Substitutions in a minibinder against a Pleistophoridae AN1-type domain-containing protein

The starting design was a 92-residue minibinder that lay against its target, an AN1-type domain-containing protein from Pleistophoridae, using two helices and the loop between them. All structures and binding effects here came from computation, and none was measured.

Target sequence: MSVLVMHGIETISIKDGSAKDVMELKRRLGEKVKDNDFWIEGNGDVLGDEVLLSDLKGTVRICYRKKYCDFVDCKLKRSKVCSDCRFCKYLFCGMHRMPEEHLCKEIKRCKEEANLKNANKLEEGRVDKNKV

Starting binder: SEINRLRFYFYYYQNQIIRELVQDRLDSLSNKVIQQLDQEVDDFEEQSEELFRQLQEAERQGDQQLIQQLIQKLQQLNQRFEQRLRNILQNQ

Co-folded model of the target and the binder:
Amino acid sequence: MSVLVMHGIETISIKDGSAKDVMELKRRLGEKVKDNDFWIEGNGDVLGDEVLLSDLKGTVRICYRKKYCDFVDCKLKRSKVCSDCRFCKYLFCGMHRMPEEHLCKEIKRCKEEANLKNANKLEEGRVDKNKV
Amino acid sequence: SEINRLRFYFYYYQNQIIRELVQDRLDSLSNKVIQQLDQEVDDFEEQSEELFRQLQEAERQGDQQLIQQLIQKLQQLNQRFEQRLRNILQNQ
Repeated sequence: MSVLVMHGIETISIKDGSAKDVMELKRRLGEKVKDNDFWIEGNGDVLGDEVLLSDLKGTVRICYRKKYCDFVDCKLKRSKVCSDCRFCKYLFCGMHRMPEEHLCKEIKRCKEEANLKNANKLEEGRVDKNKV
Repeated sequence: SEINRLRFYFYYYQNQIIRELVQDRLDSLSNKVIQQLDQEVDDFEEQSEELFRQLQEAERQGDQQLIQQLIQKLQQLNQRFEQRLRNILQNQ
């Protein structure tokens, strides 16, 4: 019962009833992505703001006007195999895909999450070894 | 149209392949490999768009034999794309 939205290689699910038309869908998506200069395509066509979500069949796609990396002065295209940065939500080329490489303003949160993830893996490894 | 619908799902399945092969490896792959993958995606999209352009023209002309040939070429292109991605990743 949800509208599925392709965002690069990932899919965003928007619950049925949380948006009635494409205009509201774009507003909801704008809360999830950093670049809000986009349009929506369905079945290969650009969808107007007035199109009802109940009339949509299948999956839709976010299409950005900007094609270039969000790192300052970078001339490379946004990567098509990488997602947006999970922390700052900007879209980068492959050279700038990692937080350290794009000088992520959320770098402190990124390092804290990585340290917690590594600590959890070490703890899980100990428990799994004892359980086998 | 039917061709626009085919085009949409053709790229949807391409994205599925990329996600399955790459998503868990992004922080371990070198910048050079990521750039190679991006180049393969760009090349694939350029070739696919040319085939879809020809498919639209063949449909307008009612050339059923050409339509079938172009669909087969799209299928072959997709298979080659997947193999090229796998080869790039294997050479790591």

On helix 1, the binder's Phe8 and Tyr12 rested on target Met6, while Asn15, Ile18 and Arg19 surrounded target Ile9. The loop's backbone hydrogen-bonded to target Arg97. Helix 2 covered target Ser79, Lys80 and Val81, with Asp38 supplying hydrogen bonds and Asp42 and Glu45 forming salt bridges to Lys80. Every substitution below was in the binder, and each mutant was built from and compared with the reference, meaning the best design up to then.

1. The mutant with Arg5Trp, Tyr12Gln and Asn15Tyr was predicted to bind much more weakly. It had no reliable pose to inspect. Removing the ring against target Met6 may have hurt, as may replacing the small amide that bonded to target Gly8 with a bulky ring.

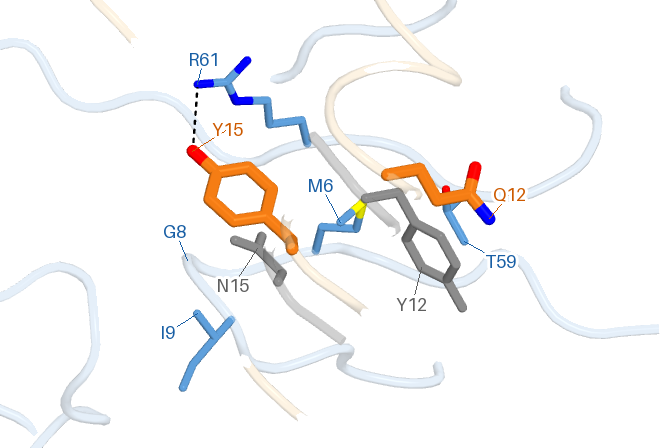
Asn15Tyr and Tyr12Gln near target Met6, Gly8 and Ile9, with old side chains gray, new ones orange and target residues blue. Throughout, dashed lines are the polar contacts of just the one model drawn; a bond that most other predictions lack is treated as absent in the text.

2. Gln35Ile with Val41Leu gave a poorer predicted binder. Ile35 settled against target Gly94 and Met95, improving on the glutamine's glancing contact, and Leu41 still met target Lys80. However, the binder's Asn15 lost its hydrogen bond to Gly8. The larger leucine may have nudged the helices, but the two substitutions could not be separated.

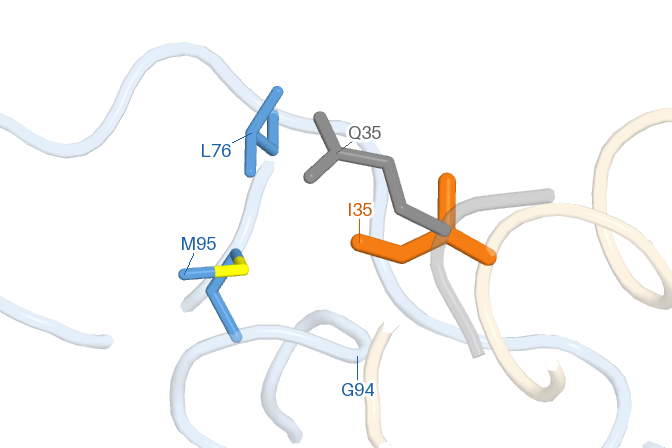
Gln35Ile beside target Leu76, Gly94 and Met95.

3. Leu26Glu and Leu37Phe were predicted to weaken binding greatly. No placement was convincing. The leucines had covered target Cys82 and Val81 respectively, a nonpolar patch that probably accepted a charge or a rigid ring poorly.

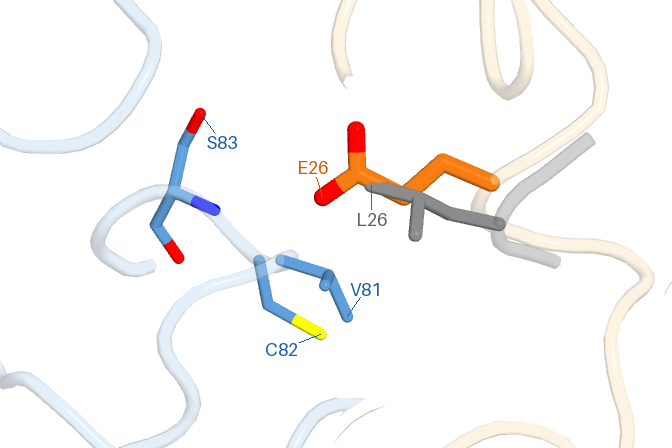
Leu26Glu laid onto the reference pose, near target Val81, Cys82 and Ser83.

4. Carrying Ile18Leu and Glu45Phe, this mutant was a poorer predicted binder. Leu18 kept the isoleucine's contacts with target Ile9 and Val81. Phe45 gave up the salt bridge to target Lys80 and only grazed Arg61, making the lost charge pair the likelier cause.

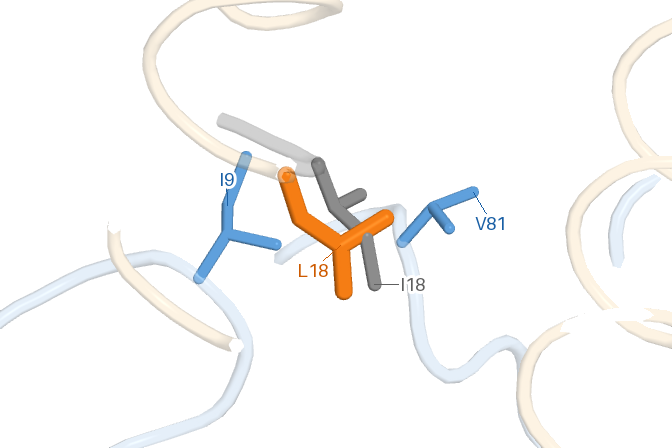
Ile18Leu with target Ile9 and Val81.

5. Combining Arg5Ile with Leu26Pro produced a far poorer predicted binder. Its pose was unresolved. Arg5 had hardly reached target Asn43, whereas Leu26 had both covered Cys82 and bonded to Arg97 through its backbone. Proline, shorter and conformationally restricted, could have upset that loop.

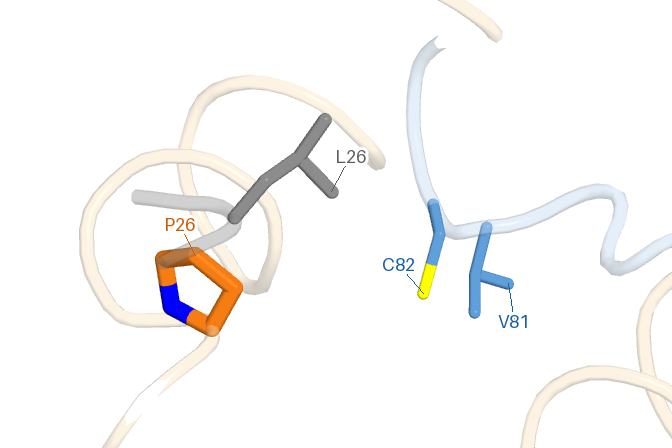
Leu26Pro near target Val81 and Cys82.

6. With Tyr11Gln, Asp27Leu and Ile34Glu, the binder was predicted to bind far more weakly. The model could not place it with confidence. Tyr11 had only brushed target Arg61, and Asp27 had touched Met98. Ile34 had sat on target Val81, so burying a carboxylate there was one plausible penalty.

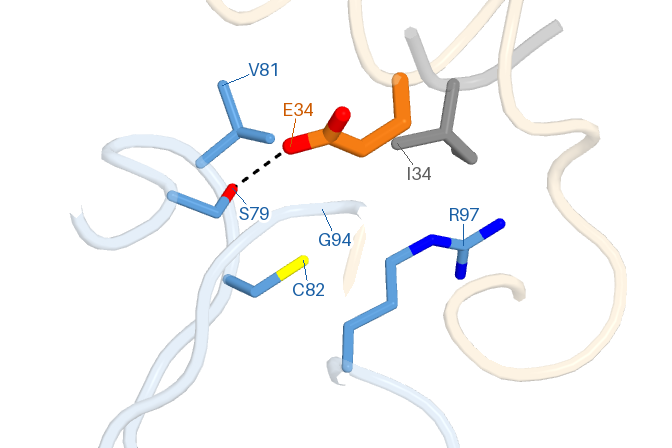
Ile34Glu among target Val81, Cys82 and Arg97.

7. Phe8Tyr, Leu37Met and Asp42Trp together made a much poorer predicted binder. The binder shifted on the target. Trp42 traded the Lys80 salt bridge for contacts with target Arg65, Lys77, Arg78 and Lys80, but Tyr8 lost the phenylalanine's packing and Met37 nearly left Val81. The new surface apparently did not repay those losses.

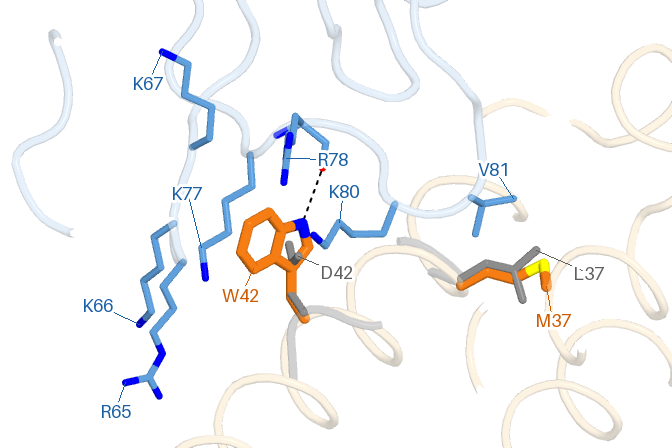
Asp42Trp and Leu37Met near target Arg78, Lys80 and Val81, with the reference laid onto the mutant's pose.

8. Tyr9Trp plus Ser30Asn left predicted binding essentially unchanged. Neither position held a lasting target contact before or after, which fitted that result. The starting design remained the reference.

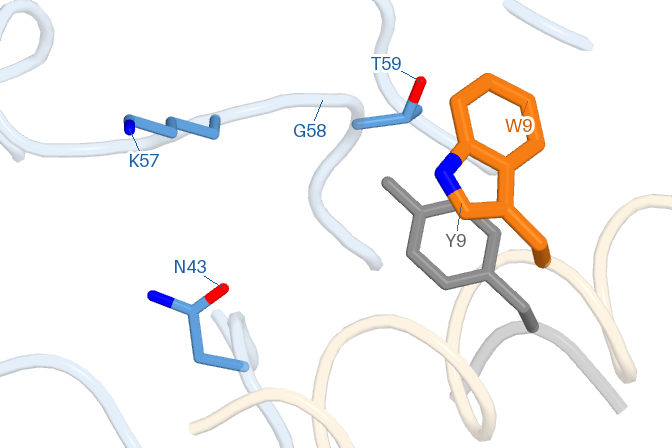
Tyr9Trp near target Asn43, Lys57 and Thr59.

9. The Tyr9Ile and Asp38Tyr mutant was predicted to bind much more weakly. No dependable pose emerged. Tyr9 had made no stable contact, while Asp38 had bonded to target Ser79 and the backbone of Lys80 and Val81. A small carboxylate suits a run of backbone NH groups, and tyrosine was unlikely to reproduce that fit.

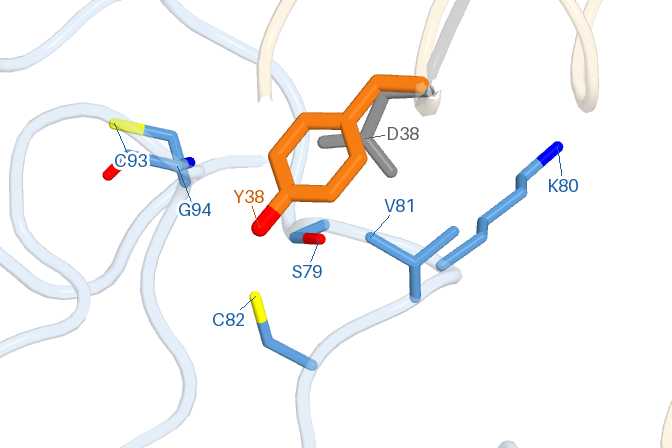
Asp38Tyr laid onto the reference pose, beside target Ser79, Lys80 and Val81.

10. Leu6Ile with Asn15Gln was predicted to bind more tightly, and became the reference. Position 6 stayed off the target. Gln15 reached target Met6 and bonded to the Ile9 backbone, where asparagine had bonded to Gly8. The extra methylene plausibly added packing while preserving the amide. Binder Asp27 lost target Met98, evidently a dispensable contact.

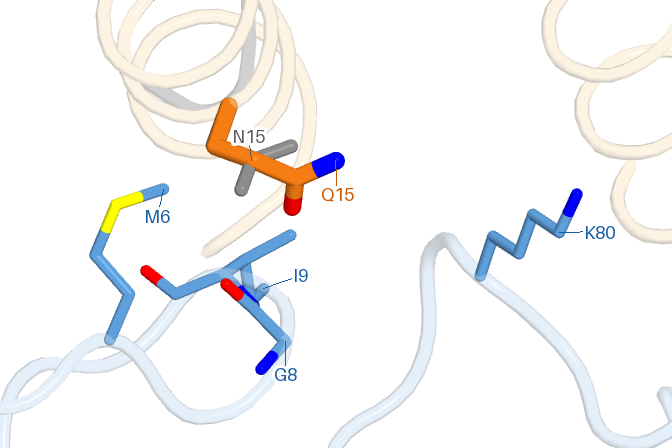
Asn15Gln with target Met6, Gly8 and Ile9.

11. Adding Ile34Val and Gln35Met yielded a better predicted binder, and both were carried forward. Val34 kept only target Arg97, releasing Val81 and Cys82, while binder Leu26 picked up Val81. Met35 extended the glutamine's contact with target Met95 to Gly94. A flexible hydrophobic chain seemed suited there, although Ile35 had made the same contacts in mutant 2, so these alone did not explain the gain.

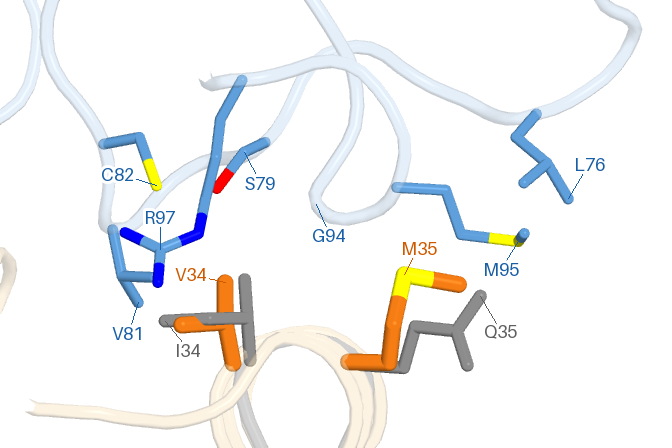
Ile34Val and Gln35Met near target Val81, Gly94, Met95 and Arg97.

12. Tyr12Met, Arg19Thr and Lys32Arg were together predicted to tighten binding, and this mutant took over as the reference. Met12 retained target Met6 and Thr59 and added Arg61, perhaps conforming to the strand surface better than a ring. Thr19 stayed on target Ile9, and position 32 remained out of contact. Binder Tyr9 also gained target Asn43. No single substitution could be credited.

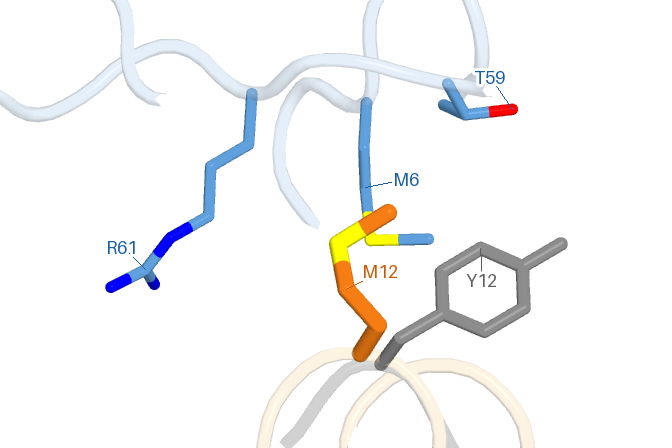
Tyr12Met against target Met6, Thr59 and Arg61.

13. A much poorer predicted binder came from Met12Lys, Leu26Glu and Glu45Gln. The pose moved, and Lys12 lost all the methionine's contacts, possibly repelled by target Arg61. Glu26 gained hydrogen bonds to target Ser83 but left Val81. Gln45 reduced the Lys80 salt bridge to a neutral hydrogen bond.

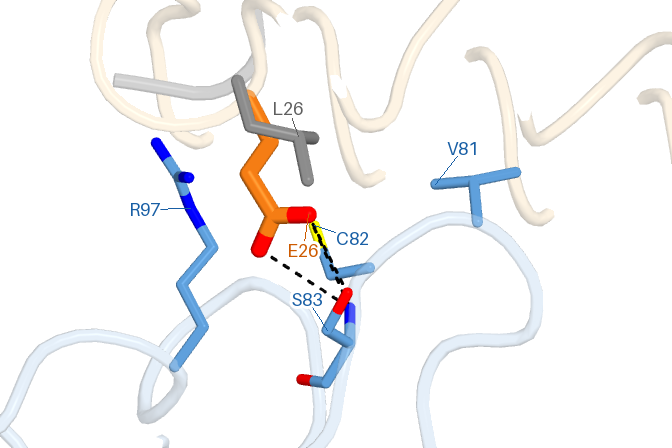
Leu26Glu near target Val81, Cys82, Ser83 and Arg97, with the reference laid onto the mutant's pose.

14. Thr19Ile, Asp38Glu and Glu45Tyr gave a mutant predicted to bind far more weakly. It lacked a trustworthy pose. Thr19 had lain against target Ile9. Glu38 kept the charge but may have been too long for the hydrogen bonds around target Ser79, and Tyr45 could not form a salt bridge with Lys80.

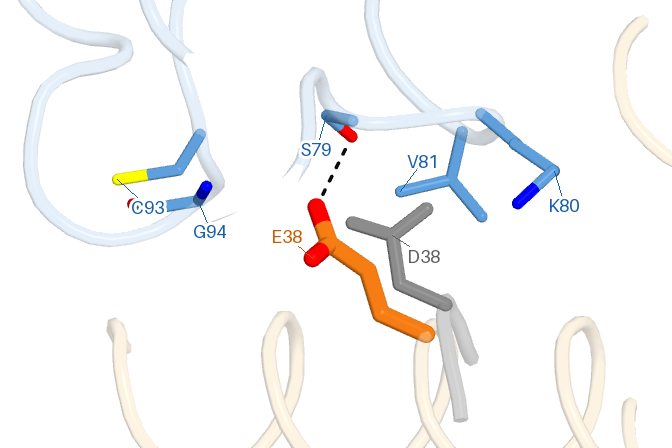
Asp38Glu beside target Ser79, Lys80 and Val81.

15. With Phe8Tyr, Asn31Thr and Val41Trp, the design was a far poorer predicted binder. Tyr8 kept its packing and added bonds to the backbone of target Glu41 and Thr59, and Trp41 still touched Lys80. Thr31 met target Met95 but lost asparagine's hydrogen bonds to Gly94, Arg97 and Glu101. That was the clearest loss, though crowding by either new ring may have contributed.

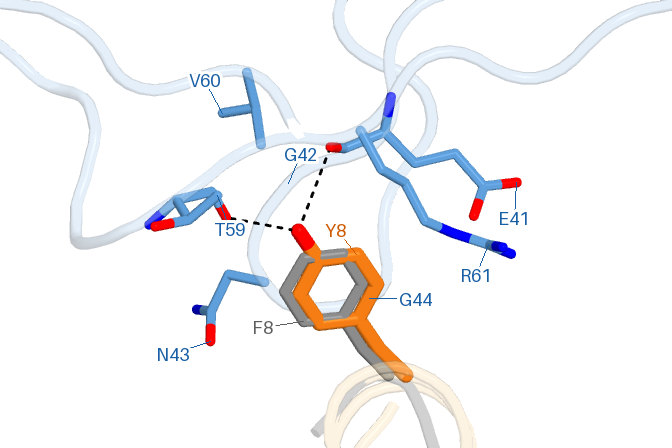
Phe8Tyr among target Glu41, Gly42, Asn43, Thr59 and Arg61.

16. Glu2Gln with Thr19Ile was predicted to bind about as tightly as the reference, and was not kept. Position 2 remained off the interface, and Ile19 contacted target Ile9 as threonine had. This tolerance suggested that Asp38Glu, Glu45Tyr or both had caused the drop in mutant 14.

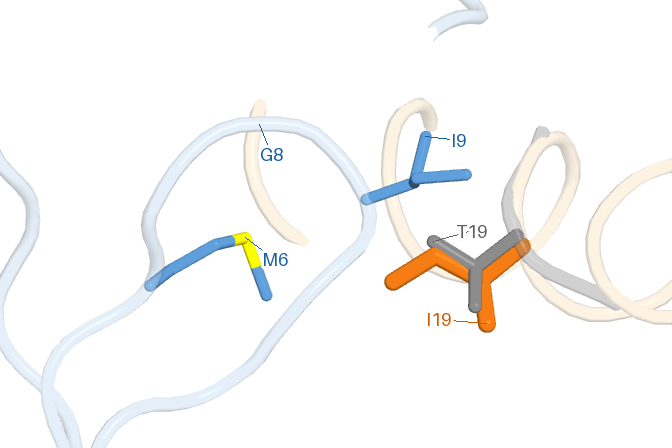
Thr19Ile near target Met6, Gly8 and Ile9.

The best design was mutant 12, a far better predicted binder than the start, with a confidently modelled interface. It carried Leu6Ile, Tyr12Met, Asn15Gln, Arg19Thr, Lys32Arg, Ile34Val and Gln35Met.

Final binder: SEINRIRFYFYMYQQQIITELVQDRLDSLSNRVVMQLDQEVDDFEEQSEELFRQLQEAERQGDQQLIQQLIQKLQQLNQRFEQRLRNILQNQ

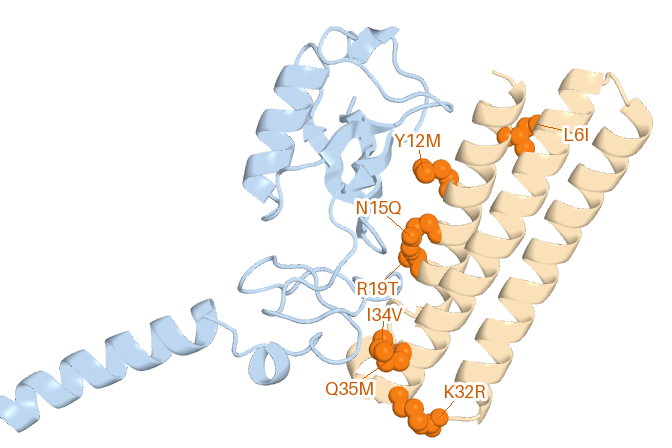
The final complex, with the target pale blue, the binder pale orange and side chains differing from the start as orange spheres.

Since substitutions always came in groups, preferences at single positions remained inferences. On helix 1, the predictions favored Phe8 over target residues 41 to 44, a flexible nonpolar Met12 on target Met6, Thr59 and Arg61, and the Gln15 amide within reach of the backbone at target Gly8 and Ile9. Around target Val81 and Cys82 they favored aliphatic side chains, namely Ile18, Leu26 and Leu37, with Val34 nearby and Met35 on target Met95. The polar anchors were Asn31 at target Gly94, Arg97 and Glu101, the loop backbone at Arg97, a short Asp38 at Ser79 to Val81, and acidic Asp42 and Glu45 at Lys80.

The predictions argued against charge at binder positions 12, 26 and 34, proline at 26, larger side chains at 38 and 41, tyrosine at 8, and giving up either acid facing target Lys80. Extra contacts did not rescue mutants that had lost these anchors.